# Questions at a Toxin Surface: Changing a Nanobody One Step at a Time

The surface the binder covers is a patch of helices and connecting loops, with greasy side chains at its middle, polar groups around them and a positive charge towards one edge. It belongs to a bacterial VapC family toxin of a type II toxin-antitoxin system; such toxins are typically RNA-cutting enzymes. The binder is a nanobody, a single antibody domain that reaches its target mainly through three loops, CDR1 to CDR3.

Target sequence: MIGLDTNVLVRYLVQDDPKQSQLASQLMSGFTSADPGYLSLIVLVETIWVLRRSYKLDPRDISRAILKLSSAEEILVESPEMVRRAARESAGGADFADALIVLSGRDSGCEYTATFDQRAAELDGMELLR

Starting nanobody: QVQLVESGGALVQPGGSLRLSCAASGFTVSDYNSRWYRQAPGKEREWVAGMGELVLYLSYEDSVKGRFTISRDDARNTVYLQMNSLKPEDTAVYYCNVGNSGQYWGQGTQVTVSS

Predicted complex (target, then binder):
């Protein structure tokens, strides 16, 4: 089982480097359900940030891609149900990392997650700290 | 049976425009990453443009940015390259390449820009 770093996943998704995107595509095509590629939460968060900031992609398109990746039999994501829930929240306008923070805190028994960010506090399970 | 067929190559004057087509049969182009390459006489094949499948991101080689546009028509199962403001250095055989590992190639179509 081979893990994917952020730059490999980004090259595969956006196809903007003729050599590295080809190498990333060849690696991806070799994964199977018996021997999948692995995506950690850290790589997913960083990838989404890069796609939004450097590539100016629409969060709904990014969330759709994450849902397809997390559902593929040849790809294993860390905490796949949490990732899918966070992607659906992000498609609805929430920040993906904030949604993961809330969901991860709940899985560990947190009553809520404290934040200074007014937009993040709109998520169920986050509370604005005064 | 899998096939890619390019068309639309022609002789044009500098500053002119062409639209290249890459029609696929035997598979669905929207399931795969797509690319255009070109090869000038005596030179190696070079990448021109790319289109991601999972995220519809369009990328271009620096010398064609702002002049060329890659696109796709899913109903026609066809990838396009719109080429504007053509220059003599754009003269080449243009190849369509489709597949996540780039396994499908067309035969090429000749574009000649002559002053």
């Amino acid at each position: 089982m081979i893990g994917l770093d952020t730059n490999v996943l980004v090259r595969y998704l956006v196809q903007d480097d003729p050599k590295q995107s080809q190498l990333a595509s060849q690696l991806m095509s070799g994964f199977t359900s018996a021997d999948p590629g692995y995506l950690s939460l850290i790589v997913l968060v960083e990838t989404i940030w890069v796609l939004r900031r450097s590539y100016k992609l629409d969060p709904r398109d990014i969330s759709r891609a994450i849902l397809k990746l997390s559902s593929a039999e040849e790809i294993l994501v860390e905490s796949p149900e949490m990732v899918r829930r966070a992607a659906r929240e992000s498609a609805g306008g929430a920040d993906f990392a904030d949604a993961l923070i809330v969901l991860s805190g709940r899985d560990s028994g947190c009553e809520y997650t404290a934040t200074f960010d007014q937009r993040a506090a709109e998520l169920d399970g986050m509370e604005l700290l005064r | 049976q899998v096939q890619l067929v390019e068309s639309g190559g022609a002789l044009v004057q500098p500053g002119g425009s062409l639209r290249l087509s890459c029609a696929a049969s035997g598979f669905t182009v929207s399931d795969y990453n797509s690319r255009w390459y070109r090869q000038a006489p005596g030179k190696e094949r070079e990448w021109v443009a790319g289109m991601g499948e999972l995220v519809l991101y369009l990328s271009y080689e620096d010398s064609v940015k702002g002049r060329f546009t890659i696109s796709r028509d899913d109903a026609r199962n066809t990838v396009y390259l719109q080429m504007n403001s053509l220059k003599p250095e754009d003269t080449a055989v243009y190849y369509c390449n489709v597949g996540n590992s780039g396994q499908y190639w067309g035969q090429g179509t000749q574009v000649t820009v002559s002053s």

Residues are numbered sequentially along each chain. The structures here, and the verdicts on binding drawn from them, are computed, not measured.

In the starting model, the binder's CDR2 does much of the work. Its Leu54 and Val55 meet the target's Leu13, its Tyr57 lies against Val14 and Tyr55, and its Glu53 forms a salt bridge with Lys68. CDR1 reaches Gln15 through Asn33 and Arg35. CDR3 adds hydrogen bonds from Asn100 and Ser101. This design is the first incumbent, and each mutant is compared with the incumbent of its moment.

## V55T

Where does the V55T mutant, changed in the middle of CDR2, stand relative to the incumbent in binding the target?

Prediction: level with it. Val55 touches the target's Leu13 and Leu57. Thr55 keeps both contacts, and its side chain adds a hydrogen bond to the backbone of Leu13. Perhaps the similar size of the two side chains explains the small effect. The incumbent stays as it is.

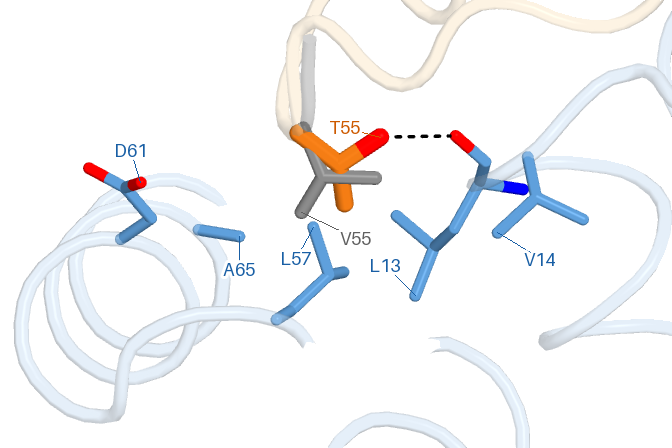
V55T beside the target's Leu13, Val14, Leu57, Asp61 and Ala65, with the old side chain gray, the new one orange and the target's residues blue. In every panel, a dashed line is a polar contact in that particular model; a bond that most other predictions lack is treated as absent in the text.

## G50R and E53S

How do G50R and E53S, two changes in CDR2, together alter the way the binder recognises the target?

Prediction: recognition worsens. Gly50 only grazes Gln15, while Glu53 holds Lys68 by a salt bridge. Neither new side chain settles into a reliable position. Serine has no charge to offer Lys68, which may contribute, but the pair cannot be separated. Both changes are dropped.

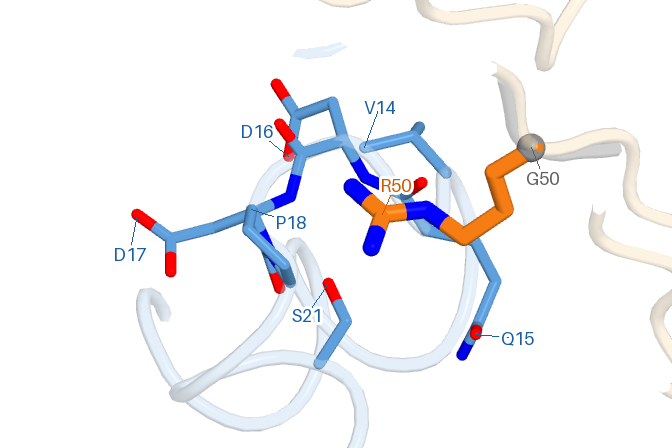
G50R, laid onto the earlier design's pose, near the target's Val14, Gln15, Asp16, Asp17, Pro18 and Ser21.

## Y57I and G102T

Is the pairing of Y57I in CDR2 with G102T in CDR3 neutral as far as binding goes?

Prediction: no, it's detrimental. Tyr57 lies against the target's Val14 and Tyr55; Gly102 has only a glancing contact with Gln22. The model places neither replacement with confidence. Isoleucine is greasy but not aromatic, so a poorer match to this site is a reasonable inference, though G102T may share the blame. The incumbent remains.

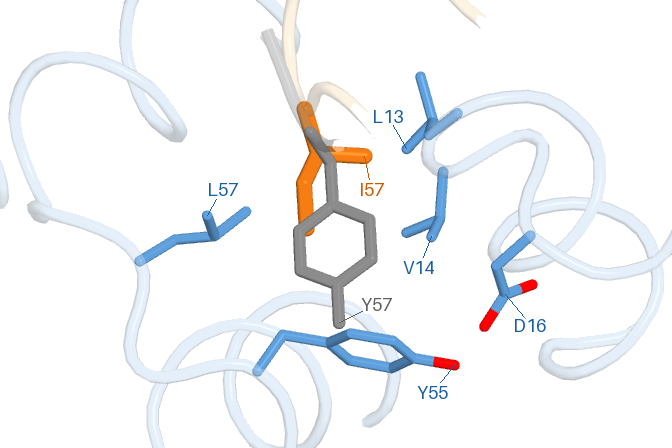
Y57I near the target's Leu13, Val14, Asp16, Tyr55 and Leu57.

## S59K and S101F

True or false: the mutant with S59K in CDR2 and S101F in CDR3 binds the target less tightly than the incumbent does?

Prediction: true, it binds less tightly. Ser59 hydrogen-bonds through its side chain to the backbone of Gln15 and touches Asp16. Ser101 hydrogen-bonds to Gln22 through its own backbone and rests on Gln26. Both replacements are much bulkier, and neither finds a dependable place. Crowding is a plausible reason, but the model does not show which change matters more. Neither is kept.

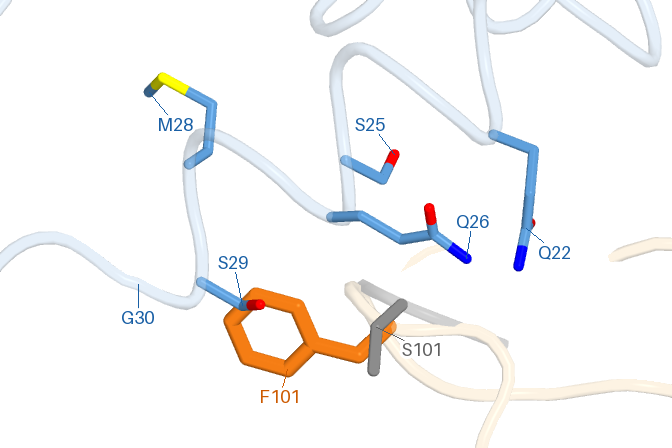
S101F, laid onto the earlier design's pose, near the target's Gln22, Ser25, Gln26, Met28, Ser29 and Gly30.

## Y57L and S101A

Where does the mutant carrying Y57L in CDR2 and S101A in CDR3 stand relative to the incumbent?

Prediction: behind it. The contacts at stake are Tyr57 with Val14 and Tyr55, and Ser101 with Gln22 and Gln26. Leu57 and Ala101 are both left without a trustworthy placement. Leucine, like isoleucine, lacks the aromatic ring, which may count against it; the share owed to S101A is unknown. The incumbent holds.

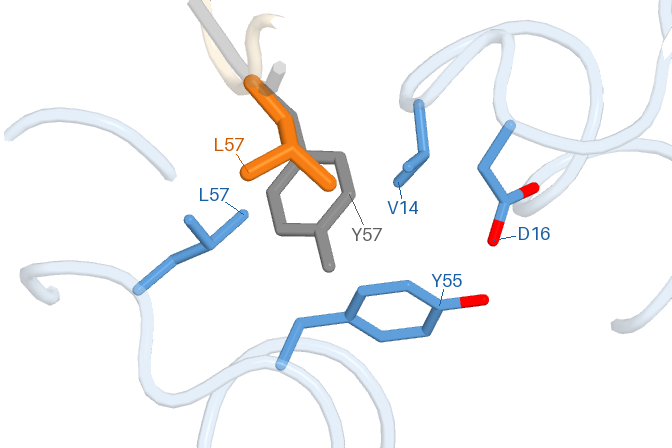
Y57L near the target's Val14, Asp16, Tyr55 and Leu57.

## N100T

How does N100T, a single change in CDR3, alter the way the binder recognises the target?

Prediction: recognition worsens. Asn100 hydrogen-bonds to Tyr12 and, through its own backbone, to Ser25. Thr100 has no clear position in the model. Threonine is polar but lacks asparagine's amide group, so it may be a poor stand-in here. Asn100 stays.

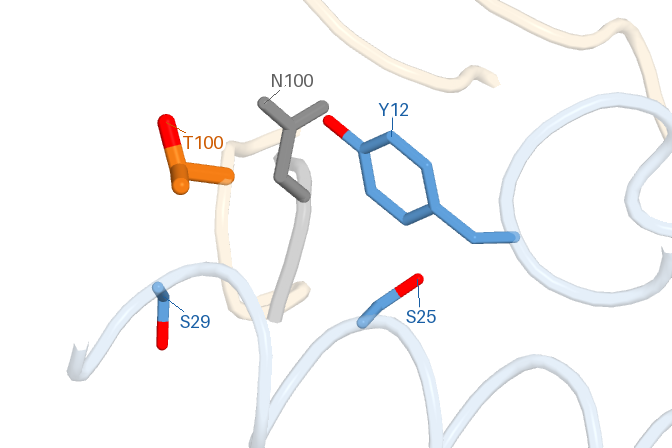
N100T, laid onto the earlier design's pose, near the target's Tyr12, Ser25 and Ser29.

## G52A

Is G52A, which adds one methyl group in CDR2, a neutral change as far as binding goes?

Prediction: no, it's beneficial, and by a large margin. Gly52 merely brushes Leu13, Val14 and Gln15, whereas Ala52 sits firmly against Val14 and Gln15. The likely gain is a small greasy contact where glycine has no side chain to give. It comes despite two losses, Leu54 with Leu69 and Ser101 with Gln26. Ala52 is carried forward in the new incumbent.

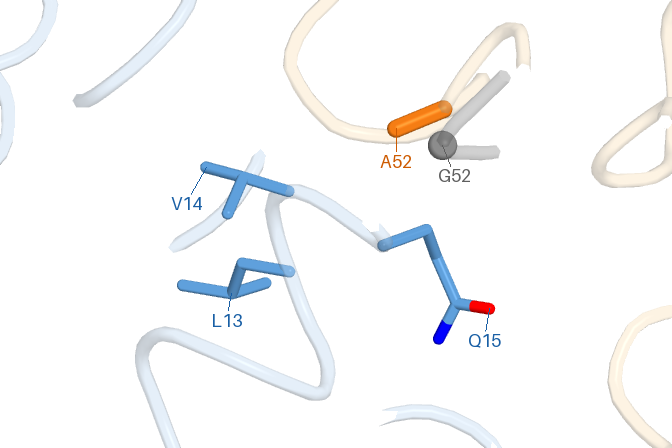
G52A beside the target's Leu13, Val14 and Gln15.

## E53R

True or false: the E53R mutant, with its CDR2 charge reversed, binds the target less tightly than the incumbent does?

Prediction: true, and far less tightly. In the incumbent that now carries Ala52, Glu53 has no steady contact with the target, so no salt bridge is being broken. Arg53, however, brings a positive charge close to the positive Lys68, and repulsion is the likely problem. Val55 also loses its contact with Leu13. Glu53 stays.

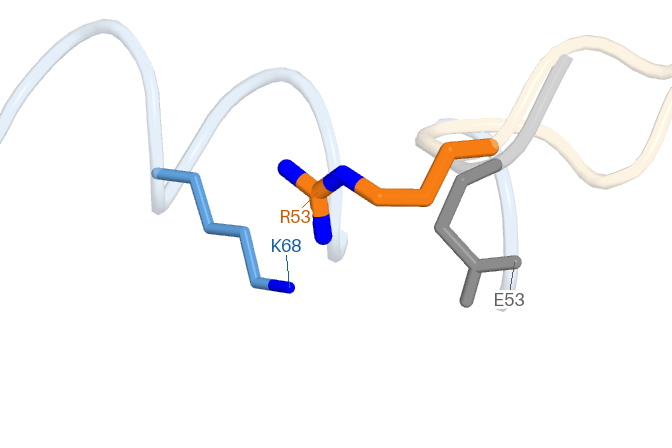
E53R near the target's Lys68.

## Y57R

Where does the Y57R mutant, changed alone in CDR2, stand relative to the incumbent?

Prediction: far behind it. Tyr57 now touches Val14, Tyr55 and the target's own Leu57. Arg57 takes up no position the model trusts. A charged side chain probably suits these largely greasy and aromatic neighbours badly. With no second change involved, this loss does belong to position 57. Tyr57 remains.

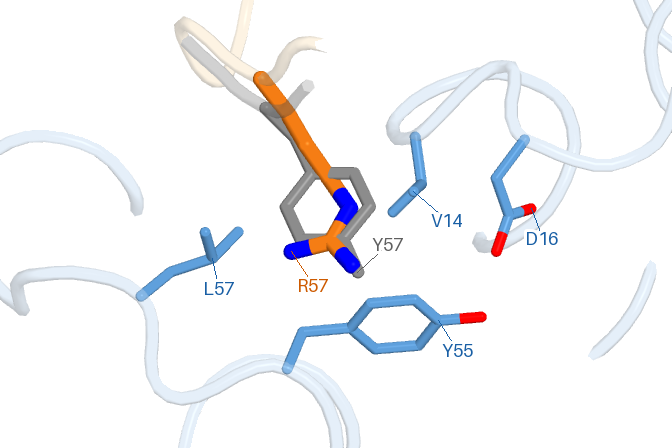
Y57R near the target's Val14, Asp16, Tyr55 and Leu57.

## Y57L and S59N

How do Y57L and S59N, two changes in CDR2, together alter the way the binder recognises the target?

Prediction: recognition worsens. The binder shifts on the surface. Leu57 finds new neighbours in Leu13, Leu57, Asp61 and Ala65 of the target, and Asn59 meets Val14. Asn33 and Trp47 gain hydrogen bonds, to Ser25 and to the backbone of Gln15. Against that, Ala52 loses Val14 and Gln15, Trp47 loses Pro18, and the contacts of Ser59 disappear. Perhaps the new set doesn't repay the old one; the two changes can't be told apart. Neither is kept.

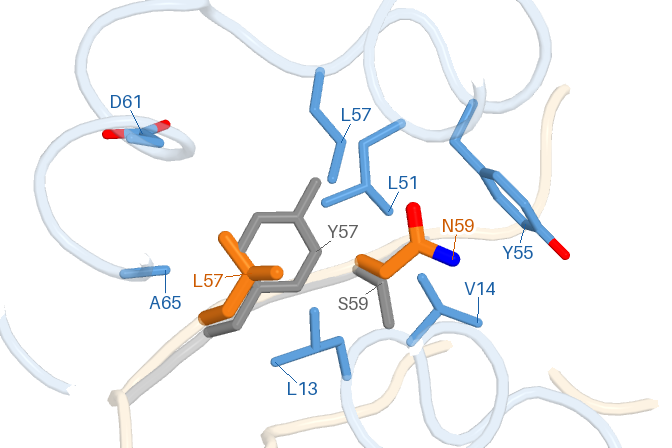
Y57L, with the old binder laid onto the new pose, near the target's Leu13, Val14, Leu51, Tyr55, Leu57, Asp61 and Ala65.

## V55T and S101T

Is the pairing of V55T in CDR2 with S101T in CDR3 neutral as far as binding goes?

Prediction: no, it's beneficial. Thr55 keeps Leu13 and Leu57 and adds a side-chain hydrogen bond to the backbone of Leu13, though Val55's contact with Val14 goes. Ser101 only skims Ser25 and Ser29; Thr101 rests on Ser25 and hydrogen-bonds to Gln22 through its own backbone. Glu53 regains its salt bridge with Lys68. The added polar contacts may help. V55T alone was level in the earlier background, but S101T has not been tried alone, so the credit stays shared. Thr55 and Thr101 join Ala52 in the new incumbent.

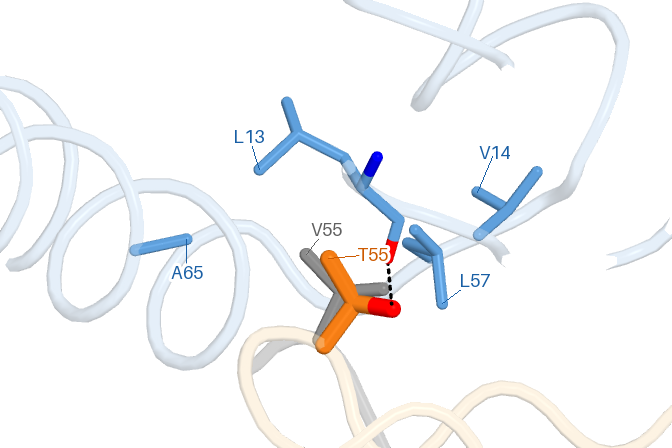
V55T beside the target's Leu13, Val14, Leu57 and Ala65.

## T55S and T101V

True or false: the mutant with T55S in CDR2 and T101V in CDR3 binds the target less tightly than the incumbent does?

Prediction: true, and far less tightly. The pose moves. Ser55 now hydrogen-bonds to the backbone of Val14 and gives up Leu13 and Leu57. Val101 leaves Gln22 and Ser25 for Glu74 and Ile75. Serine lacks threonine's methyl group, which may cost greasy contact, but the effects of the two changes remain entangled. Both threonines stay.

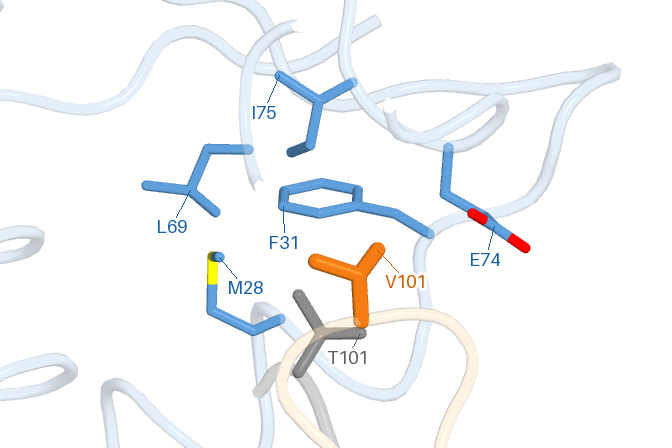
T101V, with the old binder laid onto the new pose, near the target's Met28, Phe31, Leu69, Glu74 and Ile75.

## L56P

Where does the L56P mutant, changed in CDR2, stand relative to the incumbent?

Prediction: far behind it. Leu56 itself has only a light touch on Arg64, and Pro56 has no steady contact. The trouble shows elsewhere: the pose shifts, Asn33 and Arg35 lose Gln15, and Ala52 loses Val14, even as new hydrogen bonds form from Asp31 and Asn33. Proline restricts the backbone, so a reshaped loop is a fair inference. Leu56 stays.

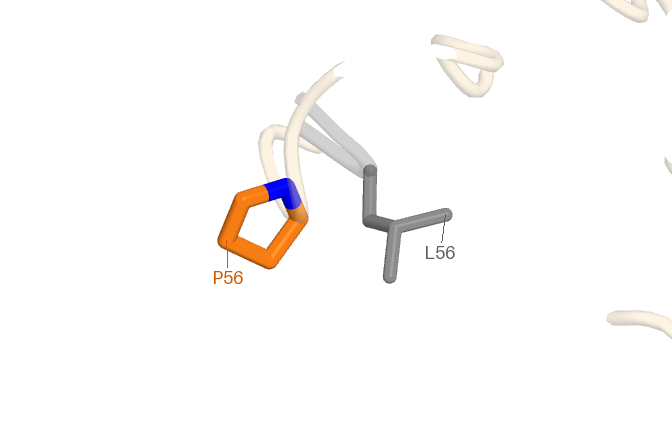
L56P, with the old binder laid onto the new pose and no target residue close enough to be drawn.

## N33Q

How does N33Q, a slightly longer side chain in CDR1, alter the way the binder recognises the target?

Prediction: recognition worsens. Gln33 still touches Gln15, as Asn33 does. The only listed loss is Leu54's contact with Tyr12. The extra length may disturb the fit, but the contacts explain little of the result. Asn33 stays.

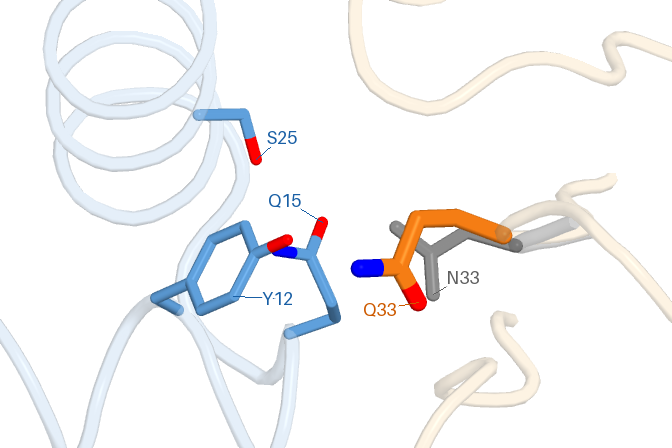
N33Q near the target's Tyr12, Gln15 and Ser25.

## N33Y

Is N33Y, an aromatic replacement at the same CDR1 position, a neutral change as far as binding goes?

Prediction: no, it's strongly detrimental. Tyr33 also keeps Gln15, and Thr101 even gains Gln26, while Leu54 again loses Tyr12. Greater bulk is a possible cause, but these contacts alone don't account for so large a drop. Asn33 remains.

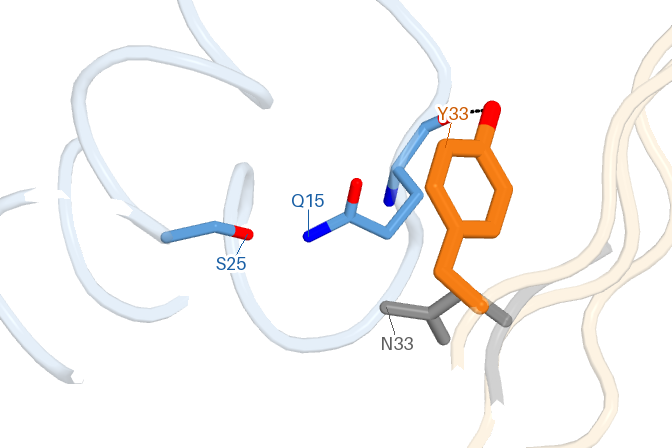
N33Y near the target's Gln15 and Ser25.

## E53D

True or false: the E53D mutant, which keeps the negative charge in CDR2 on a shorter side chain, binds the target less tightly than the incumbent does?

Prediction: false; binding is roughly equal. Glu53 has its salt bridge with Lys68, and Asp53 has no steady contact. Keeping the negative charge may be enough to avoid a penalty. With no advantage shown, the incumbent stands.

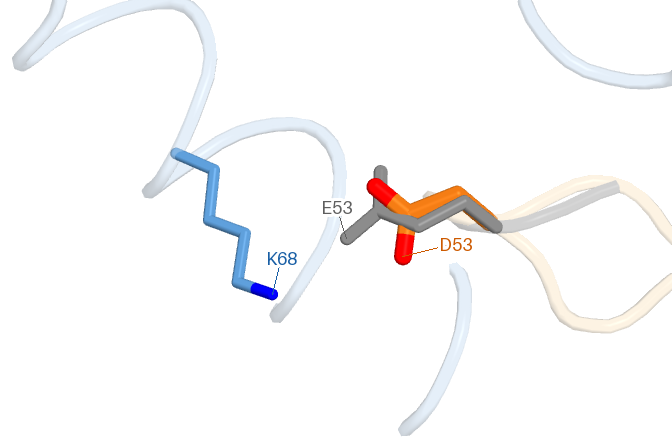
E53D near the target's Lys68.

## The best design: G52A, V55T and S101T

The best design overall carries three changes from the start and is predicted to bind far better than it.

Best nanobody: QVQLVESGGALVQPGGSLRLSCAASGFTVSDYNSRWYRQAPGKEREWVAGMAELTLYLSYEDSVKGRFTISRDDARNTVYLQMNSLKPEDTAVYYCNVGNTGQYWGQGTQVTVSS

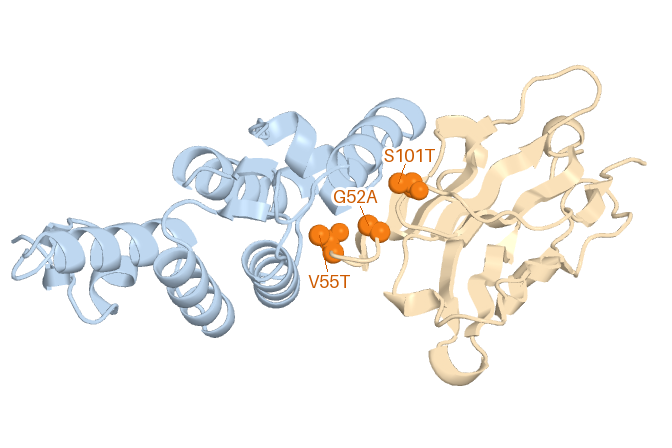
The whole final complex, with the target pale blue, the binder pale orange and the side chains that differ from the start shown as orange spheres.

## What this target wants from a binder

The predictions favor a CDR2 that fits closely over the target's Leu13, Val14 and Gln15. At position 52 a small alanine is the clearest single gain. At 57 they favor tyrosine: arginine fails alone, and leucine and isoleucine fail in company with other changes. At 55, valine and threonine are interchangeable when tested alone; serine appears only in a losing pair.

Near Lys68, position 53 should avoid positive charge. Glutamate and aspartate rank alike, so the salt bridge looks helpful at most, not essential. Proline at 56 is best avoided.

In CDR1, asparagine at 33 is favored over the larger glutamine and tyrosine. In CDR3, asparagine at 100 is favored over threonine. Threonine at 101 belongs to a winning pair, while phenylalanine, alanine and valine there belong to losing ones, so that preference is tentative. So is the case for serine at 59, where lysine and asparagine were tried only alongside other changes. Arg35, Trp47 and Leu54 also touch the target in the best model, but none has been varied, so their importance remains an open question.